Substitutions in a minibinder against an L,D-TPase catalytic domain-containing protein

The surface covered on this target, an L,D-TPase catalytic domain-containing protein from Verrucomicrobiales, was made mostly of strands and loops, with charged side chains set among hydrophobic patches. A 64-residue minibinder lay across it on two helices. All structures and outcomes here were computed, and none was confirmed by experiment.

Target sequence: MRPSPANRTWPEADTRIEVSIQEQALTLFKNEERQFSVPVSTGAKGIGFSEGSYQTPTGRFVIRERIGEGAPLHTFFKGRRPLGIGSSQSEDAILTRILWLEGLDEENSNTYRRYIYFHGTHEEDLIGRPASHGCIRLNNGDMLNLFAQVPLFTRVDIIK

Starting binder: MDDEERVLYYMKYILDSIFEIIDEIKDVIEKGNDSDYFEFLIERLSNYIKYFLKLFKYYIKLRQ

Predicted starting complex, target first:
């Protein structure tokens, strides 16, 4: 049964993220008004949907999980568990915050199982060009700022 | 999917996440280690319960 128009407002409908693979940029919208745009680094091997491919999927997604609330900037995460700042870690380390994507299209439906995140990185000098294993990397300050403004089930569009 | 179906779907999703967090808390208690990780999990659980309650309030409005 369909509710009246006044009762159809989805509580998280106001926020949307758009990622452009071509531009290596992420833009946050609220009520379809641009709030900010920041550079990102997506998969080194371009666009794709295969597990282990170093490719970033495209299409429609939602933020399924938010991990890292309260942790200091530059906190290192392994297995989604915070391990602190300055821990020994690889170049592909996951820092600061995790926003975990779930695909809404048939083609990208495996995205959650591929562990495709927005996250911070040690490799801030590579931001602006494809360099990840498939995740969308941000400068750590930008990742912290984004996380603070992105609730669960925020819609995400990743476009060419 | 209509709004009611979608809200129920997301409520189930969050509930599944809550159960997973609770299971991990139980594991941490059982192993008796890492109070910092315990605090992290408690904070995450609290936030997810708040999300569930927000969706539940919306769901009730839809049924009125």
């Amino acid at each position: 049964m369909r509710p009246s128009p006044a009762n159809r407002t989805w509580p998280e409908a106001d926020t949307r993220i758009e990622v452009s693979i071509q531009e290596q940029a992420l833009t946050l919208f609220k009520n379809e008004e641009r709030q900010f745009s920041v550079p990102v680094s997506t998969g080194a091997k371009g666009i794709g949907f295969s597990e282990g491919s170093y490719q970033t999927p495209t299409g429609r997604f939602v933020i399924r999980e938010r991990i890292g609330e309260g942790a200091p900037l530059h906190t290192f995460f392994k297995g989604r568990r915070p391990l602190g700042i300055g821990s020994s870690q690889s170049e592909d380390a996951i820092l600061t915050r995790i926003l975990w994507l779930e695909g809404l299209d048939e083609e990208n439906s495996n995205t959650y199982r591929r562990y495709i995140y927005f996250h911070g990185t040690h490799e801030e000098d590579l931001i602006g060009r494809p360099a990840s294993h498939g995740c969308i990397r941000l400068n750590n300050g930008d990742m912290l700022n984004l996380f603070a403004q992105v609730p669960l089930f925020t819609r995400v569009d990743i476009i060419k | 999917m209509d709004d009611e179906e979608r809200v129920l779907y997301y409520m189930k999703y969050i509930l599944d996440s809550i159960f997973e967090i609770i299971d991990e808390i139980k594991d941490v208690i059982e192993k008796g280690n890492d109070s910092d990780y315990f605090e992290f999990l408690i904070e995450r659980l609290s936030n997810y319960i708040k999300y569930f309650l927000k969706l539940f309030k919306y769901y009730i409005k839809l049924r009125q």

Each variant was built from the best design so far, called the reference, and compared with it. Residues belong to the binder unless marked as the target's.

Once Y51→F was made in helix 2, the binder was predicted to grip the target far more tightly than the starting design did. The tyrosine had rested against target R66, P151 and L152 and hydrogen bonded to the L152 backbone. The phenylalanine settled against target L152 and F153 in a shifted pose, while F40 lost contact with target F77. Dropping the hydroxyl probably let the ring sit better in this hydrophobic patch. This variant became the reference.

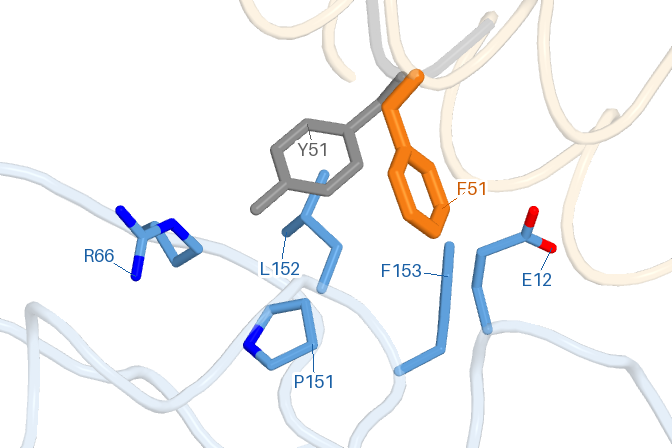
Y51→F, with the old side chain in gray, the new one in orange, and target E12, R66, P151, L152 and F153 in blue. Each close-up shows one of several predicted models, with close polar atoms joined by dashes; the description keeps to bonds found in a majority of the models.

Introduced into helix 1, Y9→W + E20→R was a predicted improvement for binding. Neither residue at position 9 made lasting contact with the target. E20 had faced the like charge of target E65, whereas arginine formed a salt bridge with it and a hydrogen bond to target Y112, despite lying near target R64. The charge reversal was the likelier cause, though the pair did not isolate it. Both substitutions were carried into the new reference.

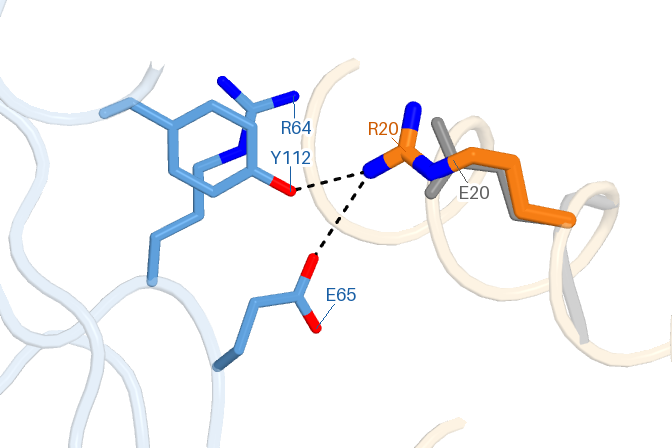
E20→R with target R64, E65 and Y112.

As a result of F40→K in helix 2, predicted affinity fell sharply. The ring had covered target I67, G68 and P82, but lysine found no stable partner and the binder took a different pose. A charged side chain presumably suited this nonpolar patch poorly, and F40 stayed.

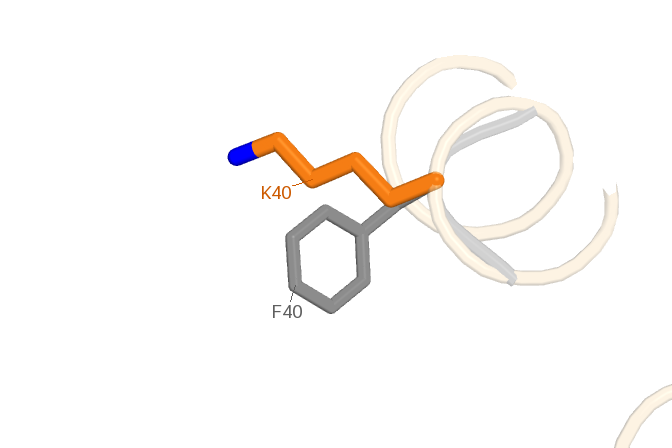
F40→K, with the old binder laid onto the new pose and no target residue near enough to draw.

With Y13→A in helix 1, the modelled grip was about as tight as the reference's. Alanine gave up the tyrosine's contact with target E102 but still touched target R64 and F153, adding a backbone hydrogen bond to R64. New contacts from R6, W9 and S17 to target P3, E102 and R64, respectively, may have compensated. The reference was unchanged.

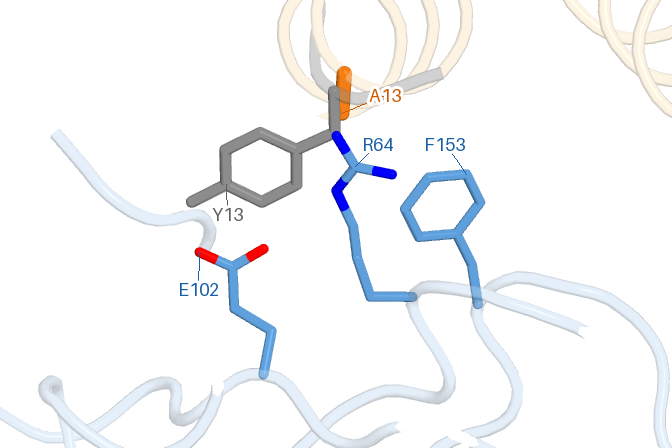
Y13→A with target R64, E102 and F153.

S17→N in helix 1 was a large setback for predicted binding. Serine had hydrogen bonded to target E65, and with asparagine the binder could not be placed reliably. The site may have had room only for a small side chain, and the serine was kept.

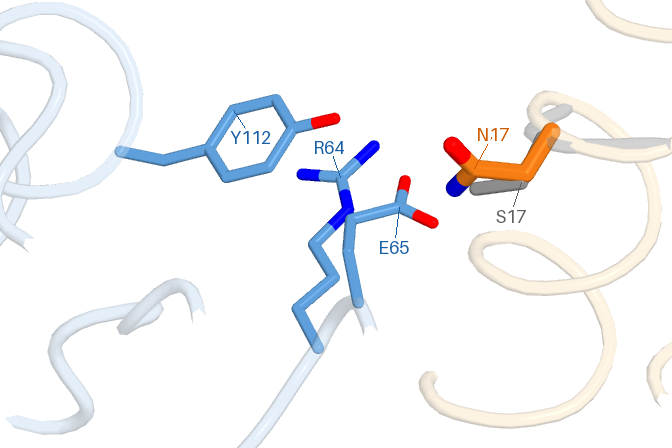
S17→N laid onto the earlier design's pose, with target R64, E65 and Y112.

After Y48→E + Y58→Q in helix 2, computed affinity dropped steeply, and no dependable pose emerged. Y48 had lain against target E65 and L152, hydrogen bonding to E65 and the target's R66 backbone, while Y58 had covered target W10 and P11. Losing either ring could have hurt, as could placing an acid beside target E65. Neither substitution was kept.

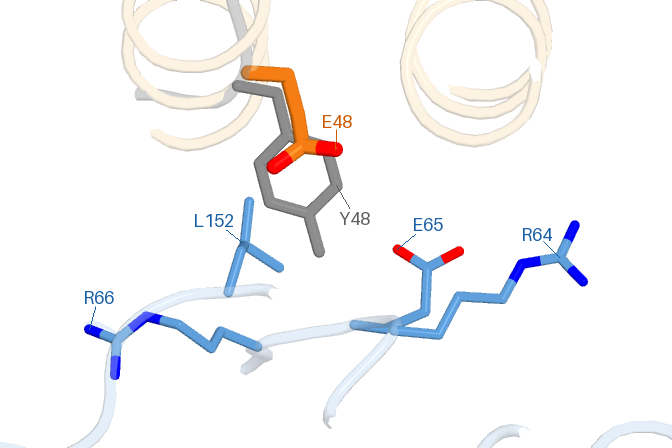
Y48→E laid onto the earlier design's pose, with target R64, E65, R66 and L152.

Once Y48→R was made alone, the binder was expected to hold far more loosely than the reference. Arginine could in principle pair with target E65, yet the binding position became uncertain. This suggested that a complementary charge could not replace the tyrosine's combination of ring packing and hydrogen bonds.

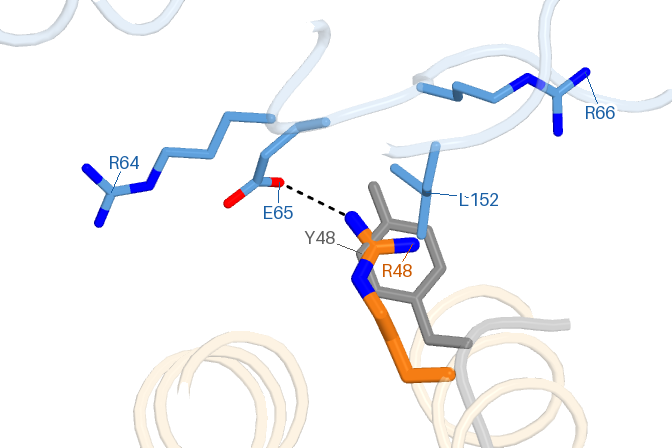
Y48→R with target R64, E65, R66 and L152.

In helix 1, R6→W + Y13→A was a neutral change for predicted binding. R6 had only grazed target A6 and T9, whereas tryptophan lay against target P3, S4, P5 and L104. A13 behaved as before and S17 again bonded to target R64, but R20 lost its salt bridge to target E65. The added contacts brought no net benefit, so the reference stood.

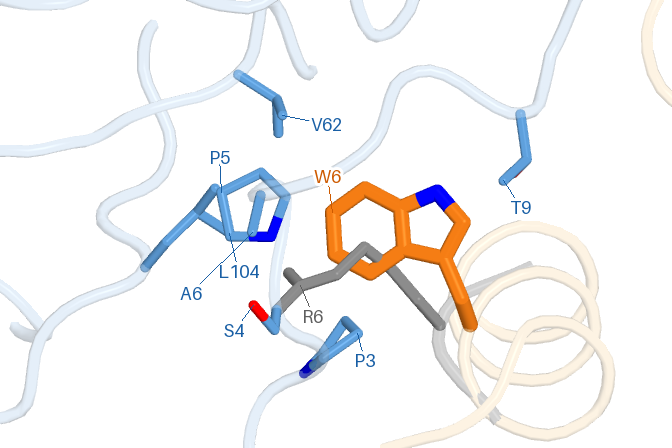
R6→W with nearby target residues, including P3, S4, P5 and L104.

As a result of Y13→S + Y48→D, modelled affinity decreased greatly. The pair removed one ring from target R64, E102 and F153 and another from target E65 and L152, leaving no trustworthy pose. Since position 13 had tolerated alanine, the aspartate at 48 was the stronger suspect.

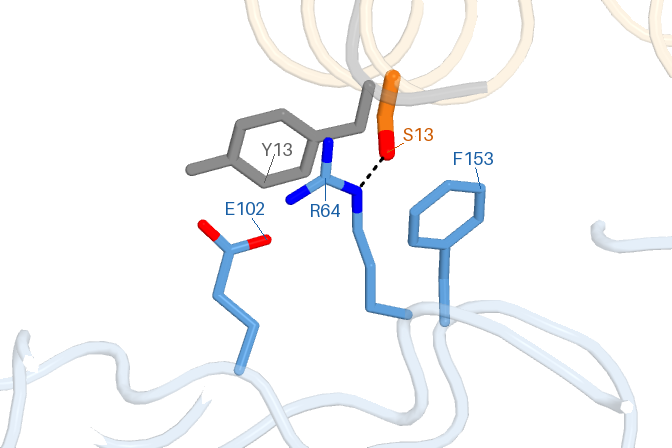
Y13→S with target R64, E102 and F153.

With S17→D, the predicted grip was much looser than the reference's, and the binder had no clear placement. Aspartate put a negative charge where serine had bonded to target E65. Repulsion may have contributed, but neutral asparagine had also fared badly, so extra bulk or lost hydrogen bond geometry fitted both results better.

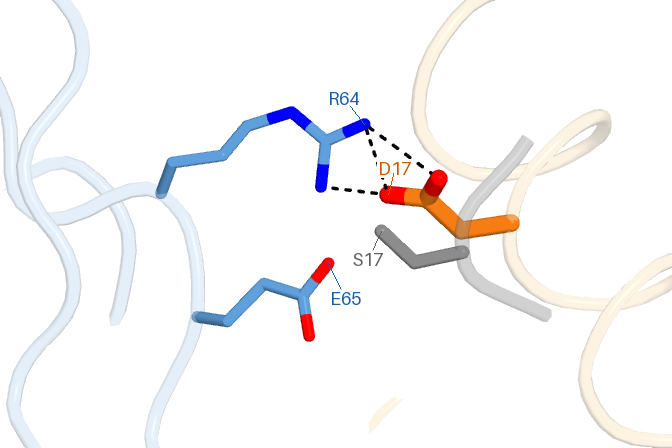
S17→D with target R64 and E65.

Introduced into helix 2, R44→Q was a predicted setback. Arginine had formed a salt bridge with target E65 and leaned on target I67, while glutamine only brushed that strand. R20 also moved away from target R64 and lost its bond to target Y112. The positive charge at 44 appeared to matter, and R44 remained.

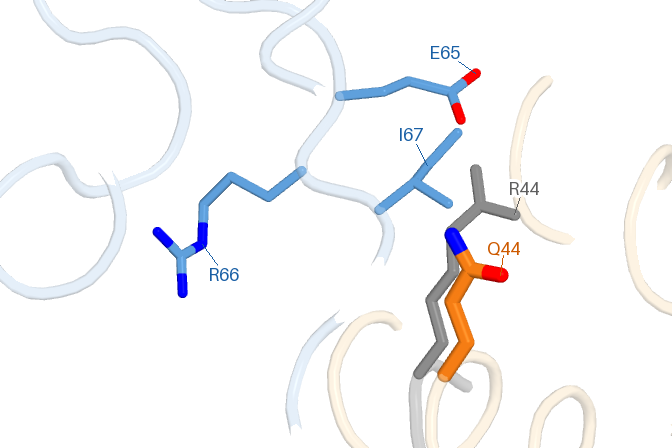
R44→Q with target E65, R66 and I67.

Following F40→V + Y48→A, computed affinity fell a long way. Valine scarcely reached target I67, and alanine kept none of the tyrosine's contacts. The pose shifted, bringing L55 onto target P11 but breaking the links from S17 and R20 to target E65 and from R20 to target Y112. Shrinking both aromatics seemed to unsettle the other helix too.

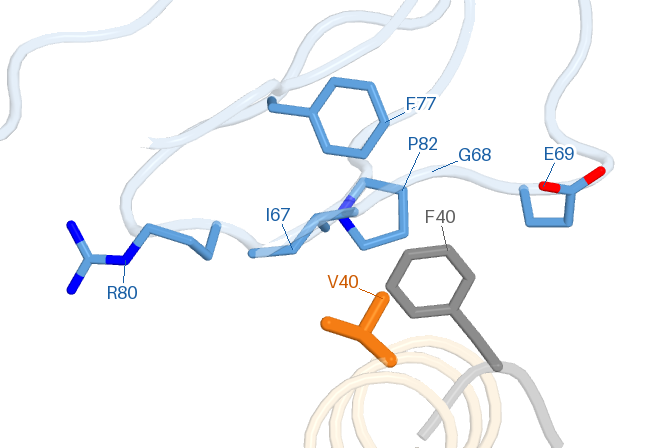
F40→V with target I67, G68, E69, F77, R80 and P82.

Once D3→V was made near the start of helix 1, the binder was predicted to hold about as tightly as the reference. Aspartate had just skimmed target T9 and valine made no consistent contact, as would fit a position at the rim. It was not carried forward.

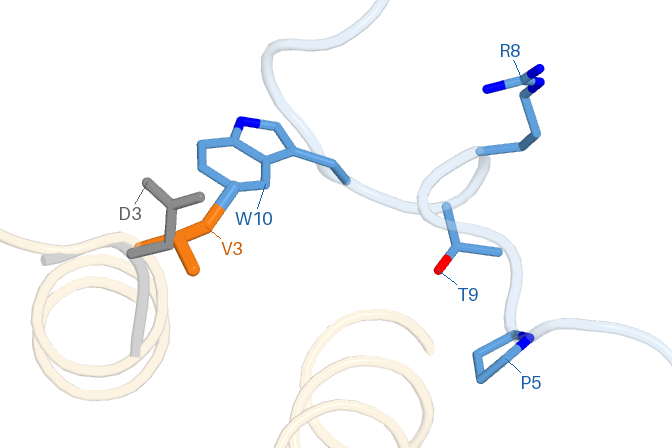
D3→V with target P5, R8, T9 and W10.

Y13→F + F40→A was a major setback for modelled binding. F13 kept the tyrosine's packing against target R64, E102 and F153 and added a backbone hydrogen bond to R64. A40 lost hold of the patch around target I67, the pose moved, and R44 lost its salt bridge to target E65. The missing ring at 40 was the more plausible cause.

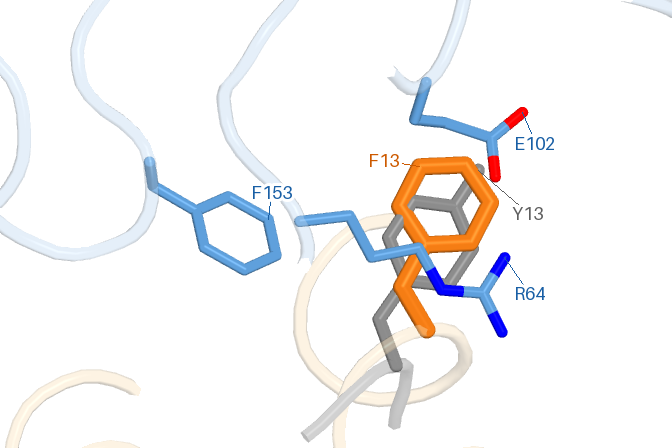
Y13→F with target R64, E102 and F153.

As a result of V7→K + R44→W, predicted affinity decreased. In helix 1, lysine reached target W10, where the reference's valine had no regular contact. Tryptophan still touched target I67 but could not form the salt bridge to target E65. That loss echoed R44→Q, although an effect of K7 could not be excluded.

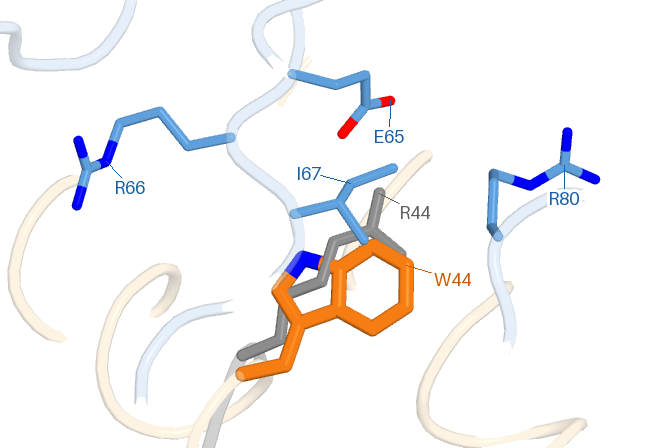
R44→W with target E65, R66, I67 and R80.

With D16→A + E43→V, one in each helix, the expected grip roughly matched the reference's. Alanine gave up a salt bridge to target R64, while valine packed against target E69, which E43 had hardly reached. The effects may have been small or may have cancelled, and neither substitution was adopted.

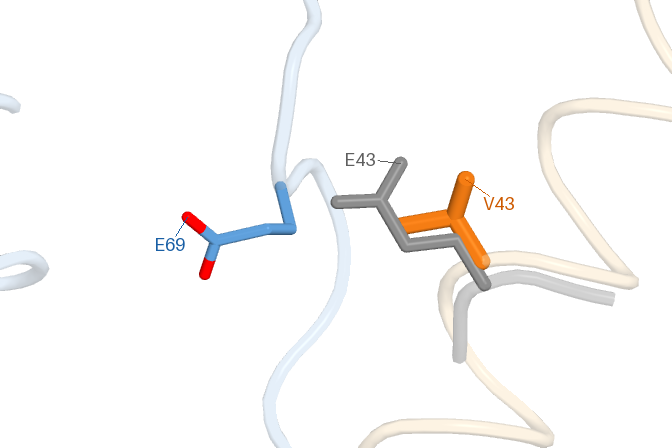
E43→V with target E69.

Introduced alone, R20→F was a setback for predicted binding. Phenylalanine lost the salt bridge to target E65 and the hydrogen bond to target Y112, and found no steady packing in return. This supported the idea that arginine contributed to the gain from Y9→W + E20→R.

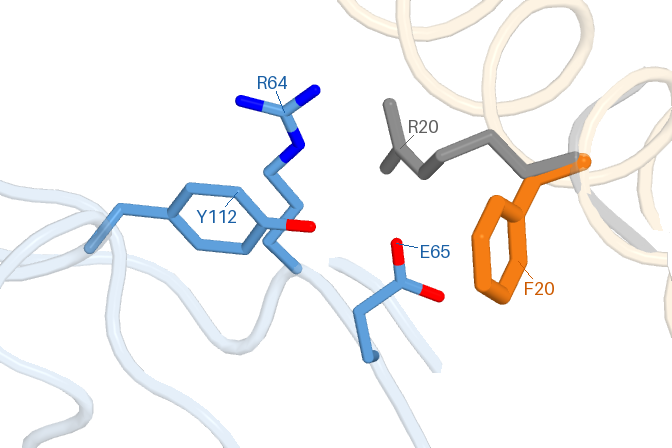
R20→F with target R64, E65 and Y112.

After E43→Q in helix 2, computed affinity held. Glutamate had made only glancing contact with target E69 and glutamine made none that lasted, so this charge seemed to matter little. The reference stayed as it was.

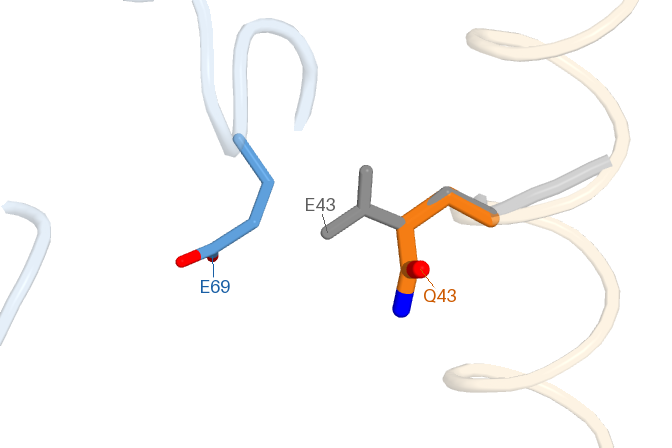
E43→Q with target E69.

The best design overall carried Y9→W + E20→R + Y51→F. It was predicted to bind far better than the start, with a confidently modelled interface.

Final binder: MDDEERVLWYMKYILDSIFRIIDEIKDVIEKGNDSDYFEFLIERLSNYIKFFLKLFKYYIKLRQ

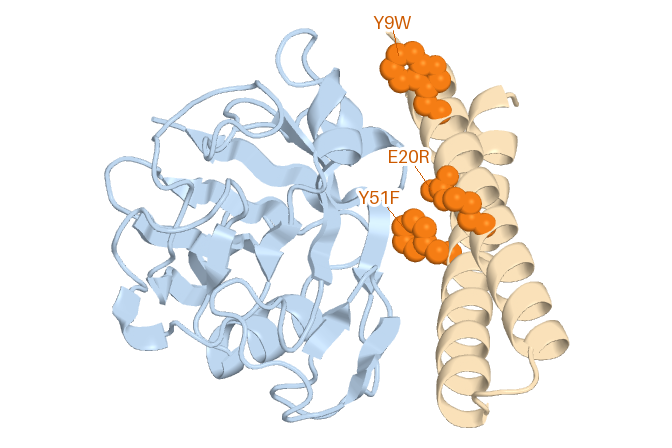
The whole final complex, with the target in pale blue, the binder in pale orange and the side chains that differ from the start as orange spheres.

The predictions favored a binder that surrounded target E65 with complementary partners: a small serine at 17, arginines at 20 and 44, and a tyrosine at 48 that both packed and hydrogen bonded. Flanking these, they favored phenylalanine at 40 against target I67, G68 and P82, and phenylalanine over tyrosine at 51 against target W10, L152 and F153. Y10, I14, L55 and Y58 also lined that second patch, and D34 and Y37 met target R81, but none of these was tested alone.

Positions 3, 6, 13, 16 and 43 tolerated change in at least one variant, without a predicted gain. The things to avoid were acids facing target E65, larger side chains at 17, uncharged replacements for either arginine, and loss of the rings at 40 and 48.